# Reading an Antibody Interface on a Trm112 Family Protein

Look first at the surface being covered. The target, a bacterial Trm112 family protein, offers a greasy patch: W6, F7 and L10 on a helix, with L11, V12, I44 and P45 on loops beside it. Polar Q4 and acidic D43 sit at its edges. The binder is an antibody Fv, and its two chains, VH and VL, are each numbered sequentially.

Target: MALQPWFAQLLVCPESKKPLIYFRDENFLFCPDSKLKYRIEDDIPVLLVDEAERLSDERVAELLAAAREQGLVS

Starting design: VH: EVQLQQSGAELVRAGSSVKMSCKASGYTFTDYLINWVKQRPGQGLEWIGYIFPLQDVAKYNEKFKGKTTLTVDKSSSTAYMQLRSLTSEDSAVYFCARNLTRYGTAAFAYWGQGTTLTVSS VL: DISMTQGTSSLSARLGDRVTISCRASQDISNYLNWYQQKPDGTVSLLIYYANKLRSGVPSRFSGSGSGTDYSLTISTLEQEDIATYFCQQTNSPPFTFGGGTKLEIK

Backbone model:
Amino acid sequence: MALQPWFAQLLVCPESKKPLIYFRDENFLFCPDSKLKYRIEDDIPVLLVDEAERLSDERVAELLAAAREQGLVS
Amino acid sequence: EVQLQQSGAELVRAGSSVKMSCKASGYTFTDYLINWVKQRPGQGLEWIGYIFPLQDVAKYNEKFKGKTTLTVDKSSSTAYMQLRSLTSEDSAVYFCARNLTRYGTAAFAYWGQGTTLTVSS
Amino acid sequence: DISMTQGTSSLSARLGDRVTISCRASQDISNYLNWYQQKPDGTVSLLIYYANKLRSGVPSRFSGSGSGTDYSLTISTLEQEDIATYFCQQTNSPPFTFGGGTKLEIK
């Protein structure tokens, strides 16, 4: 089950303390500042830095472009 | 099991502030939103806002922005609501309530007993 | 803001009656609709969430139905303990608004 938009909007990165970007169709949370991807297991965000996937600069750029294309960032 | 114990009734003067509490027990406090609800007789129920203790993030009904501040103390598993610049319109019963699930639906599954606030001139 | 309208502010019914309480949203709320019971002593309990899901421990005589903007709470066989005020609430988007309530009384 996908997160409701109003709930996803309140989630912040535990490392950077900045808002997370929610990719609804792929069902994960992304922090561009810390370069971290957080998974969602059984509708529960796993907001733990040591369990997050650390992303390359190239992957961060790809996700930022996708977020702009989908209207997830201003 | 899950319990929300609210602070006692308050009688306060118009123009002052009040801070009421909602102590949670029986679950992991940081995992669930705490909502606050106002009830005046004949006016029904109004949602004031929520606070997410894990993220220390609050969201307010625009009607109550400027009137209210929601905070938490994680060490005591207690949520607080402060109301400022009190008027007779603020006289009501105030409830805290916890969501049913950690994520997904915002159904208010557990309610405190309510705190009655009376504002005198 | 999404406004919630309950069709009647009070209802009188007899023990054993089938009772239906209506609730209408000012726009589609995608089944993010909850029903609460407030007893005369002020105690509030969740009965139904997501339009038709019965909260664990709630008697099966309670049921929810509807979709889009129109929703209903049904008590199949009214019992003495069901004397209360019933509120609908949408949680599709903040602010999470409530209906005005329907007070249920015994004839």

Every structure and every verdict on binding here is computed; nothing has been measured.

In the starting model, VH L33, Y50 and A106 and VL P94 and F96 gather around target W6. VH F52 covers L10 and L11, Q55 reaches V12, and Y103 spans F7, D43, I44 and P45. Each mutant below is built on the working design, the best so far.

## 1. VH Y50→N, R102→G, G104→Y; VL Y32→P

Q: In the working design, VH Y50 lies against target W6 and L10, R102 against I44, and VL Y32 against Q4; VH G104 only grazes Q4 and W6. Tell me what these four substitutions do to predicted affinity for the target.

A: They lower it, by prediction, and the working design stays. The model cannot place any of the four new residues reliably against the target. R102→G removes a whole side chain, which may contribute, but the four changes cannot be separated.

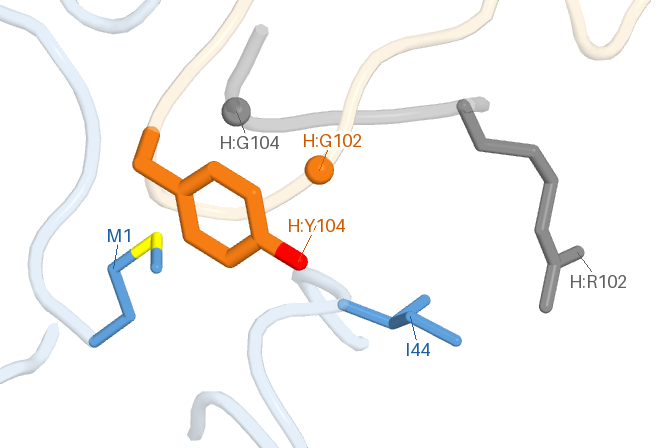
VH G104→Y and R102→G, laid onto the earlier design's pose, with target M1 and I44; old side chains are gray, new ones orange and target residues blue. The close-ups each come from a single predicted structure, whose polar contacts are dashed; the text counts only contacts that most of the models share.

## 2. VL Y32→L

Q: Now one substitution alone. VL Y32, in CDR-L1, rests on target Q4. What is the predicted verdict on Y32→L?

A: Detrimental, the model says, so Y32 stays. L32 has no dependable placement at the interface. Leucine lacks tyrosine's ring and hydroxyl, and is probably a poorer neighbor for a polar glutamine.

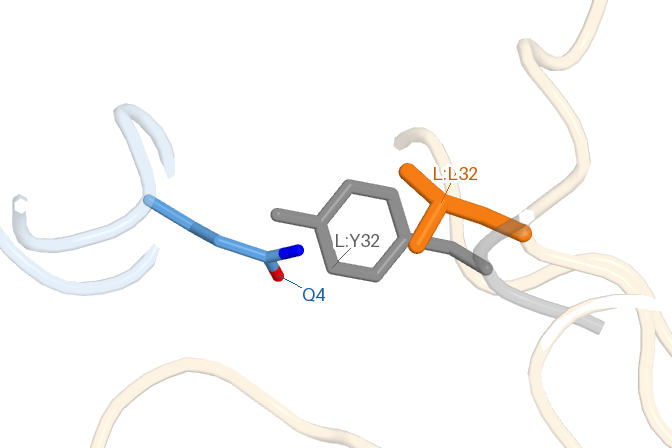
VL Y32→L beside target Q4.

## 3. VH L33→N, A106→G

Q: VH L33 in CDR-H1 and A106 in CDR-H3 both touch target W6. Is the predicted binding tighter or looser after L33→N and A106→G?

A: Looser, by prediction, and neither substitution is kept. The model loses its grip on where both residues sit. A polar amide is likely a poor match for W6, though A106→G may share the blame.

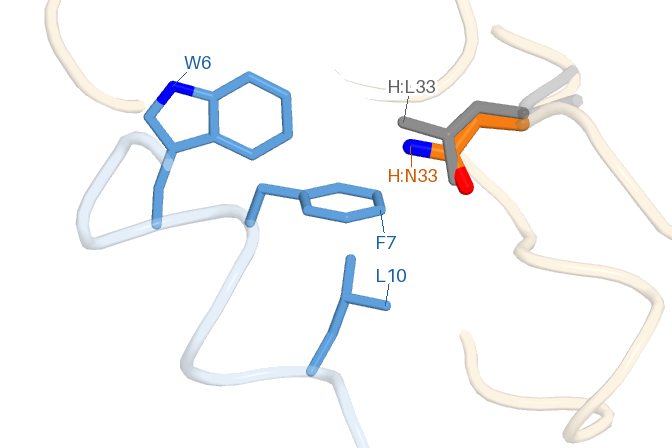
VH L33→N, laid onto the earlier design's pose, with target W6, F7 and L10.

## 4. VH Q55→V, R102→E, Y103→M; VL F96→M

Q: VH Q55 touches target V12 and its side chain hydrogen-bonds to that residue's backbone. VH R102 meets I44, Y103 covers F7, D43, I44 and P45, and VL F96 lies on W6. Is predicted binding to the target diminished in this quadruple mutant?

A: Yes, diminished, according to the model, and the working design is unchanged. None of the four new residues settles into a trustworthy position. Valine's side chain cannot make glutamine's hydrogen bond, which is one plausible cost among several.

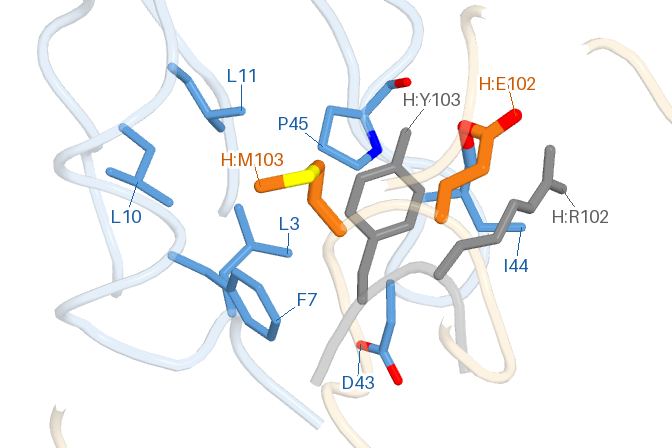
VH Y103→M and R102→E, with target L3, F7, L10, L11, D43, I44 and P45.

## 5. VH T105→S

Q: VH T105, in CDR-H3, makes only slight contact with target Q4. Tell me what T105→S does to predicted affinity.

A: It leaves it about the same, so threonine stays. S105 has no lasting contact with the target. The exchange is small and keeps the hydroxyl, and there was little contact to lose.

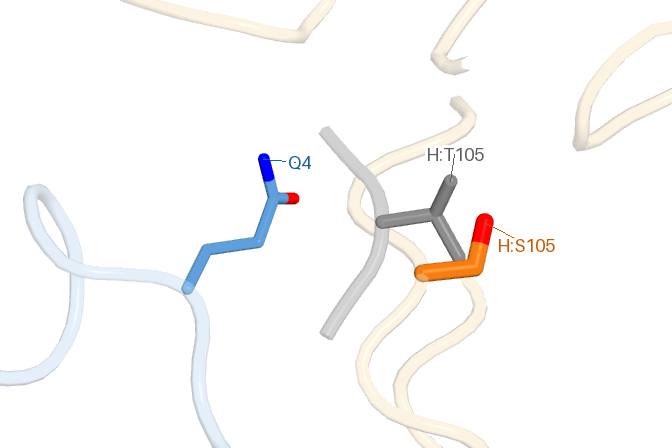
VH T105→S beside target Q4.

## 6. VH D31→N, T101→F, Y103→D; VL N92→D

Q: VH Y103 still covers target F7, D43, I44 and P45. VL N92 lightly touches Q4 and W6, while VH D31 and T101 have no lasting contact. What is the predicted verdict on this quadruple mutant?

A: Beneficial, by prediction, and all four substitutions enter the working design. VH D103 now touches only D43, an acid beside an acid, which should be unfavorable in itself. VL D92 gains a hydrogen bond from its backbone to Q4, which may help. VH N31 and F101 still make no lasting contact. The contacts don't fully explain the gain, and no single substitution can claim it.

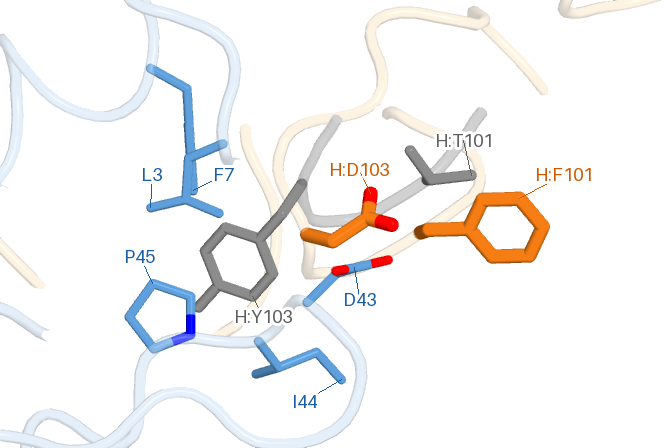
VH Y103→D and T101→F, with target L3, F7, D43, I44 and P45.

## 7. VL F96→Y

Q: VL F96, in CDR-L3, lies on target W6. Tighter or looser predicted binding after F96→Y?

A: Much looser, the model predicts, and F96 stays. Y96 can no longer be placed with any assurance. The ring survives, so the added polar hydroxyl is the likely problem beside W6.

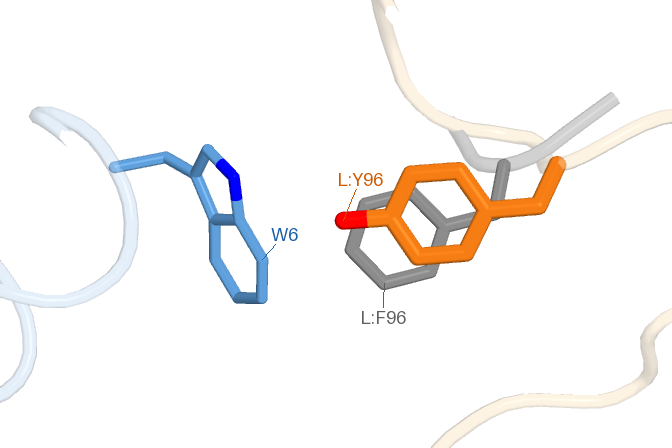
VL F96→Y beside target W6.

## 8. VL T91→L

Q: VL T91 now hydrogen-bonds to target Q4 through its backbone. Is predicted binding diminished in the T91→L variant?

A: Yes, diminished, as modelled; T91 stays. L91 has no reliable position. Leucine still has a backbone, so its bulkier, greasier side chain may be what disturbs the loop.

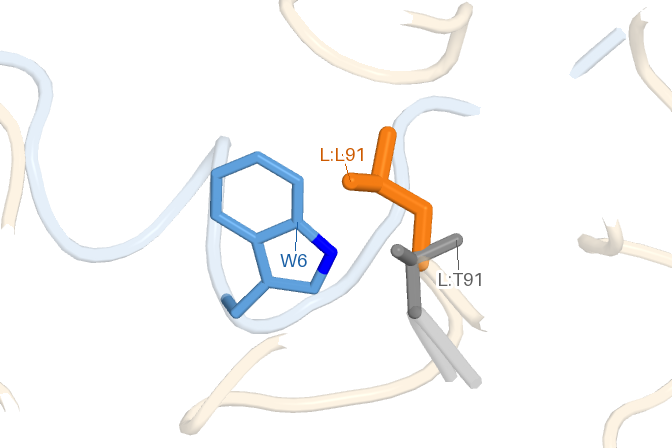
VL T91→L, shown with target W6.

## 9. VH Y50→A; VL Y50→L

Q: Two different residues share a number here. VH Y50 lies on target W6 and L10; VL Y50 grazes M1. Tell me what replacing both does to predicted affinity.

A: It raises it greatly, by prediction, and both substitutions are carried forward. VH A50 only skims W6, and VL L50 has no lasting contact. Elsewhere in VH, N31 reaches I44, Q55 reaches L47 and V57 reaches L10, while F52 leaves L10 and A106 leaves W6. VL Y32 also leaves Q4. Perhaps the smaller alanine lets the interface resettle, but the pair was never split.

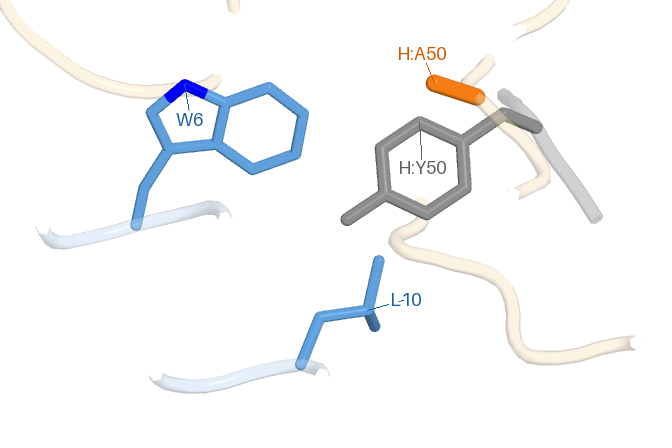
VH Y50→A, with target W6 and L10.

## 10. VH R102→L

Q: In the new working design, the side chain of VH R102 hydrogen-bonds to the backbone of target D42 and lies along D43 and I44. What is the predicted verdict on R102→L?

A: Detrimental, in the model's view, so arginine stays. L102 still covers D43 and I44, and VH L54 newly touches L47. What disappears is the hydrogen bond, which leucine's side chain cannot make; that is the likely cost.

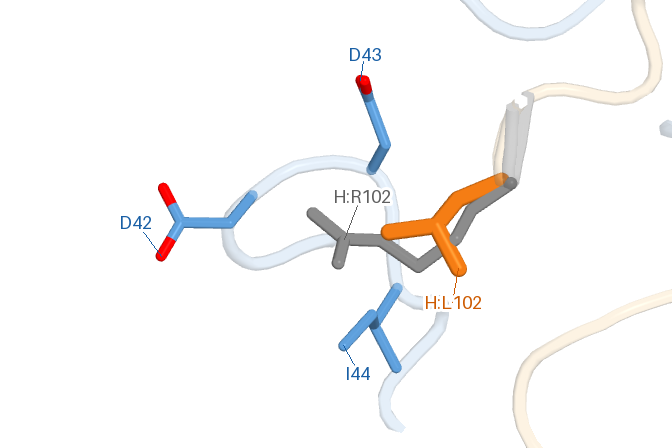
VH R102→L, with target D42, D43 and I44.

## 11. VH L33→A, D103→I

Q: VH L33 now covers target W6 and F7. D103 touches L3 and D43, and shares a backbone-to-backbone hydrogen bond with Q4. Is predicted binding tighter or looser after L33→A and D103→I?

A: Far looser, by prediction, and neither is adopted. Both new residues lack a credible placement. Alanine offers less greasy surface to W6 and F7, a probable loss, but D103→I may matter as much.

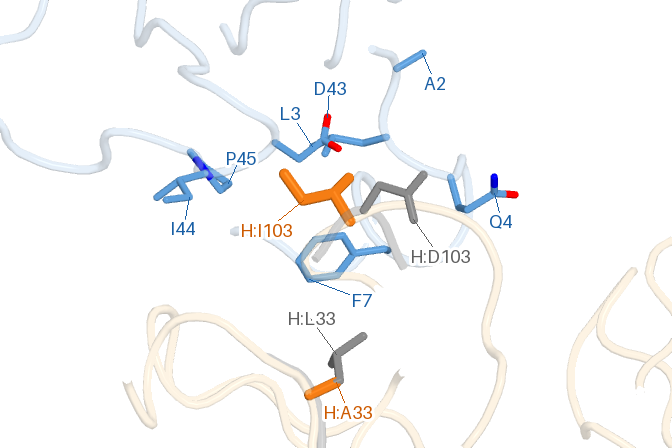
VH D103→I and L33→A, laid onto the earlier design's pose, with target A2, L3, Q4, F7, D43, I44 and P45.

## 12. VH D103→E

Q: The same D103, now changed alone: it touches target L3 and D43 and bonds backbone to backbone with Q4. Is predicted binding diminished in the D103→E variant?

A: Yes, diminished, the model says, and aspartate stays. E103 keeps D43 but loses L3 and the bond to Q4. VH V57 gains V12, and VL Y32 and T91 regain Q4, while VH N31, F52 and K59 lose I44, F7 and W6 respectively. The charge is the same, so glutamate's extra length is the likely trouble.

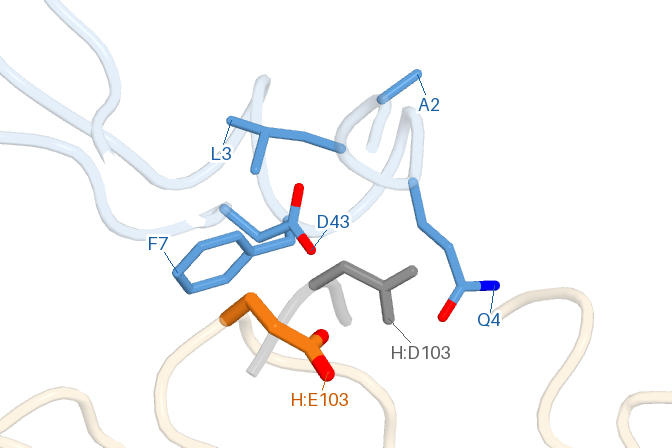
VH D103→E, with target A2, L3, Q4, F7 and D43.

## 13. VH L33→M, F52→L, G104→L, T105→L

Q: VH L33 covers target W6 and F7, and F52 covers F7 and L11. G104 hydrogen-bonds to W6 through its backbone, and T105 hydrogen-bonds to Q4. Tell me what these four substitutions do to predicted affinity.

A: They lower it sharply, by prediction, and the working design stands. M33 holds W6 and F7 and adds L10, but L52 only brushes L10 and L11. L104 trades its bond for contact with L3 and D43, and L105 has no lasting contact. VH A106 gains W6 and VL Y32 gains Q4, while VH N31, K59 and R102 lose I44, W6 and the bond to D42. Lost hydrogen bonds probably contribute, though the shares are unknown.

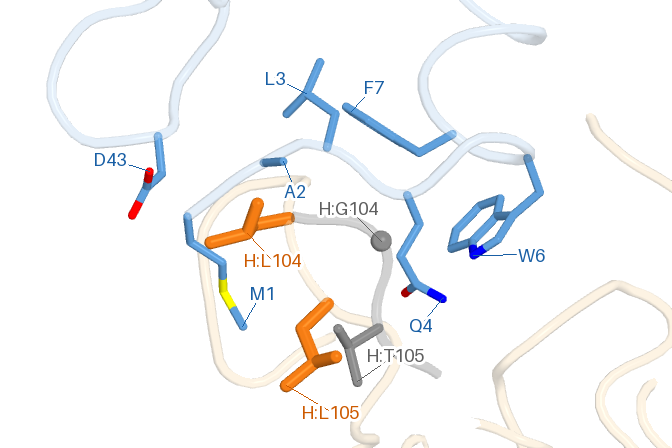
VH G104→L and T105→L, with target M1, A2, L3, Q4, W6, F7 and D43.

## 14. VH F52→Y

Q: VH F52, in CDR-H2, covers target F7 and L11. What is the predicted verdict on F52→Y?

A: Beneficial, by prediction, and Y52 joins the working design. It covers the same two residues, so the contacts don't explain the gain. The ring is kept, and the added hydroxyl may simply be better suited to a partly watery setting.

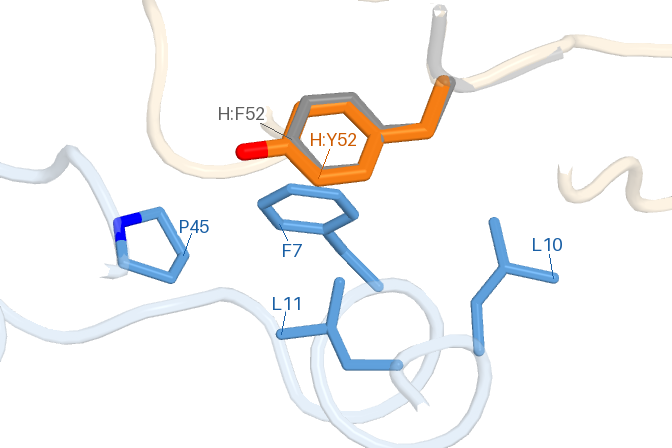
VH F52→Y, with target F7, L10, L11 and P45.

## 15. VH L33→F, Q55→E, A58→G, T105→I

Q: VH L33 covers target W6 and F7. Q55 touches V12 and L47, and its side chain bonds to V12's backbone. A58 grazes L10, and T105 hydrogen-bonds to Q4. Is predicted binding tighter or looser in this quadruple mutant?

A: Far looser, the model predicts, and nothing is carried forward. All four new residues lose any dependable placement. Isoleucine's side chain cannot hydrogen-bond as threonine's can, a likely part of the loss, but only a part.

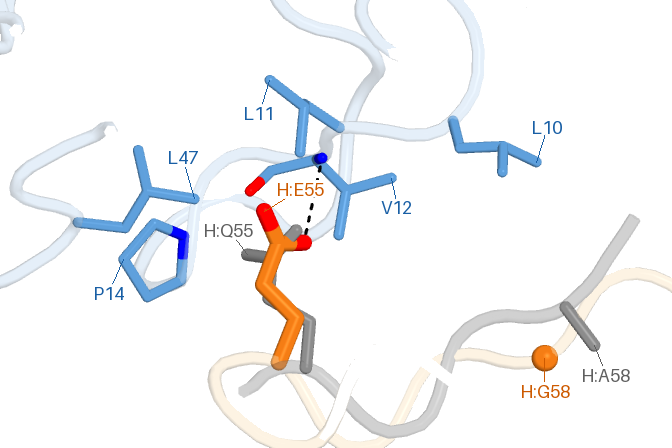
VH Q55→E and A58→G, with target L10, L11, V12, P14 and L47.

## 16. VH L33→G, A58→K, R102→S, D103→Y

Q: VH L33 covers target W6 and F7, and A58 grazes L10. R102 forms a salt bridge with D42, bonds to its backbone and lies on D43 and I44. D103 touches L3 and D43 and bonds backbone to backbone with Q4. Is predicted binding diminished in this mutant?

A: Yes, severely, by prediction, and the working design remains as it was. The model finds no convincing position for any of the four. Serine carries no charge, so it cannot replace arginine's salt bridge, a probable cost that the other three changes blur.

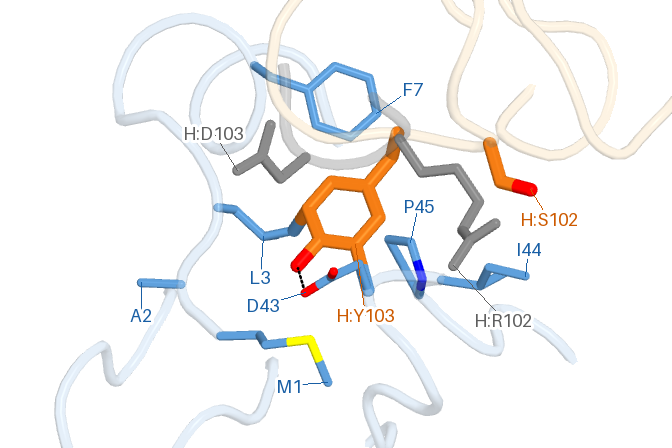
VH D103→Y and R102→S, with target M1, A2, L3, F7, D43, I44 and P45.

## The best design, and what this target wants

The overall best is the F52→Y mutant. Against the start it carries VH D31→N, Y50→A, F52→Y, T101→F and Y103→D, with VL Y50→L and N92→D, and its predicted binding is far stronger.

Final design: VH: EVQLQQSGAELVRAGSSVKMSCKASGYTFTNYLINWVKQRPGQGLEWIGAIYPLQDVAKYNEKFKGKTTLTVDKSSSTAYMQLRSLTSEDSAVYFCARNLFRDGTAAFAYWGQGTTLTVSS VL: DISMTQGTSSLSARLGDRVTISCRASQDISNYLNWYQQKPDGTVSLLIYLANKLRSGVPSRFSGSGSGTDYSLTISTLEQEDIATYFCQQTDSPPFTFGGGTKLEIK

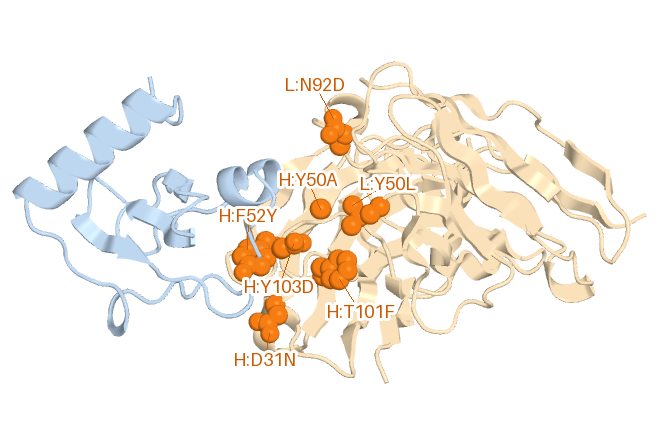
The whole final complex, with the target pale blue, the binder pale orange, and the side chains that differ from the start as orange spheres.

What do the predictions favor? Around target W6 and F7, greasy and aromatic side chains: VL F96 without an added hydroxyl, and VH L33, whose replacements all fail, though always in company. At VH 52, facing F7 and L11, tyrosine is favored over phenylalanine.

Along the acidic edge, VH 102 wants arginine. Leucine alone is worse, and glycine, glutamate and serine fail in groups. VH 103 favors aspartate over the longer glutamate, despite its awkward closeness to D43, a preference the contacts don't fully explain.

Around Q4 and V12, keep the hydrogen-bonding residues. VL T91 does better than leucine. VH Q55 and G104 are worth keeping, with less certainty, since their replacements came in groups. VH T105 tolerated serine when it barely met Q4; once it bonds there, leucine and isoleucine appear only in failing groups.

At VH 50, small alanine arrives with a large predicted gain, shared with VL Y50→L. What to avoid, then, is greasy bulk where a hydrogen bond is needed, and polar groups pressed against W6.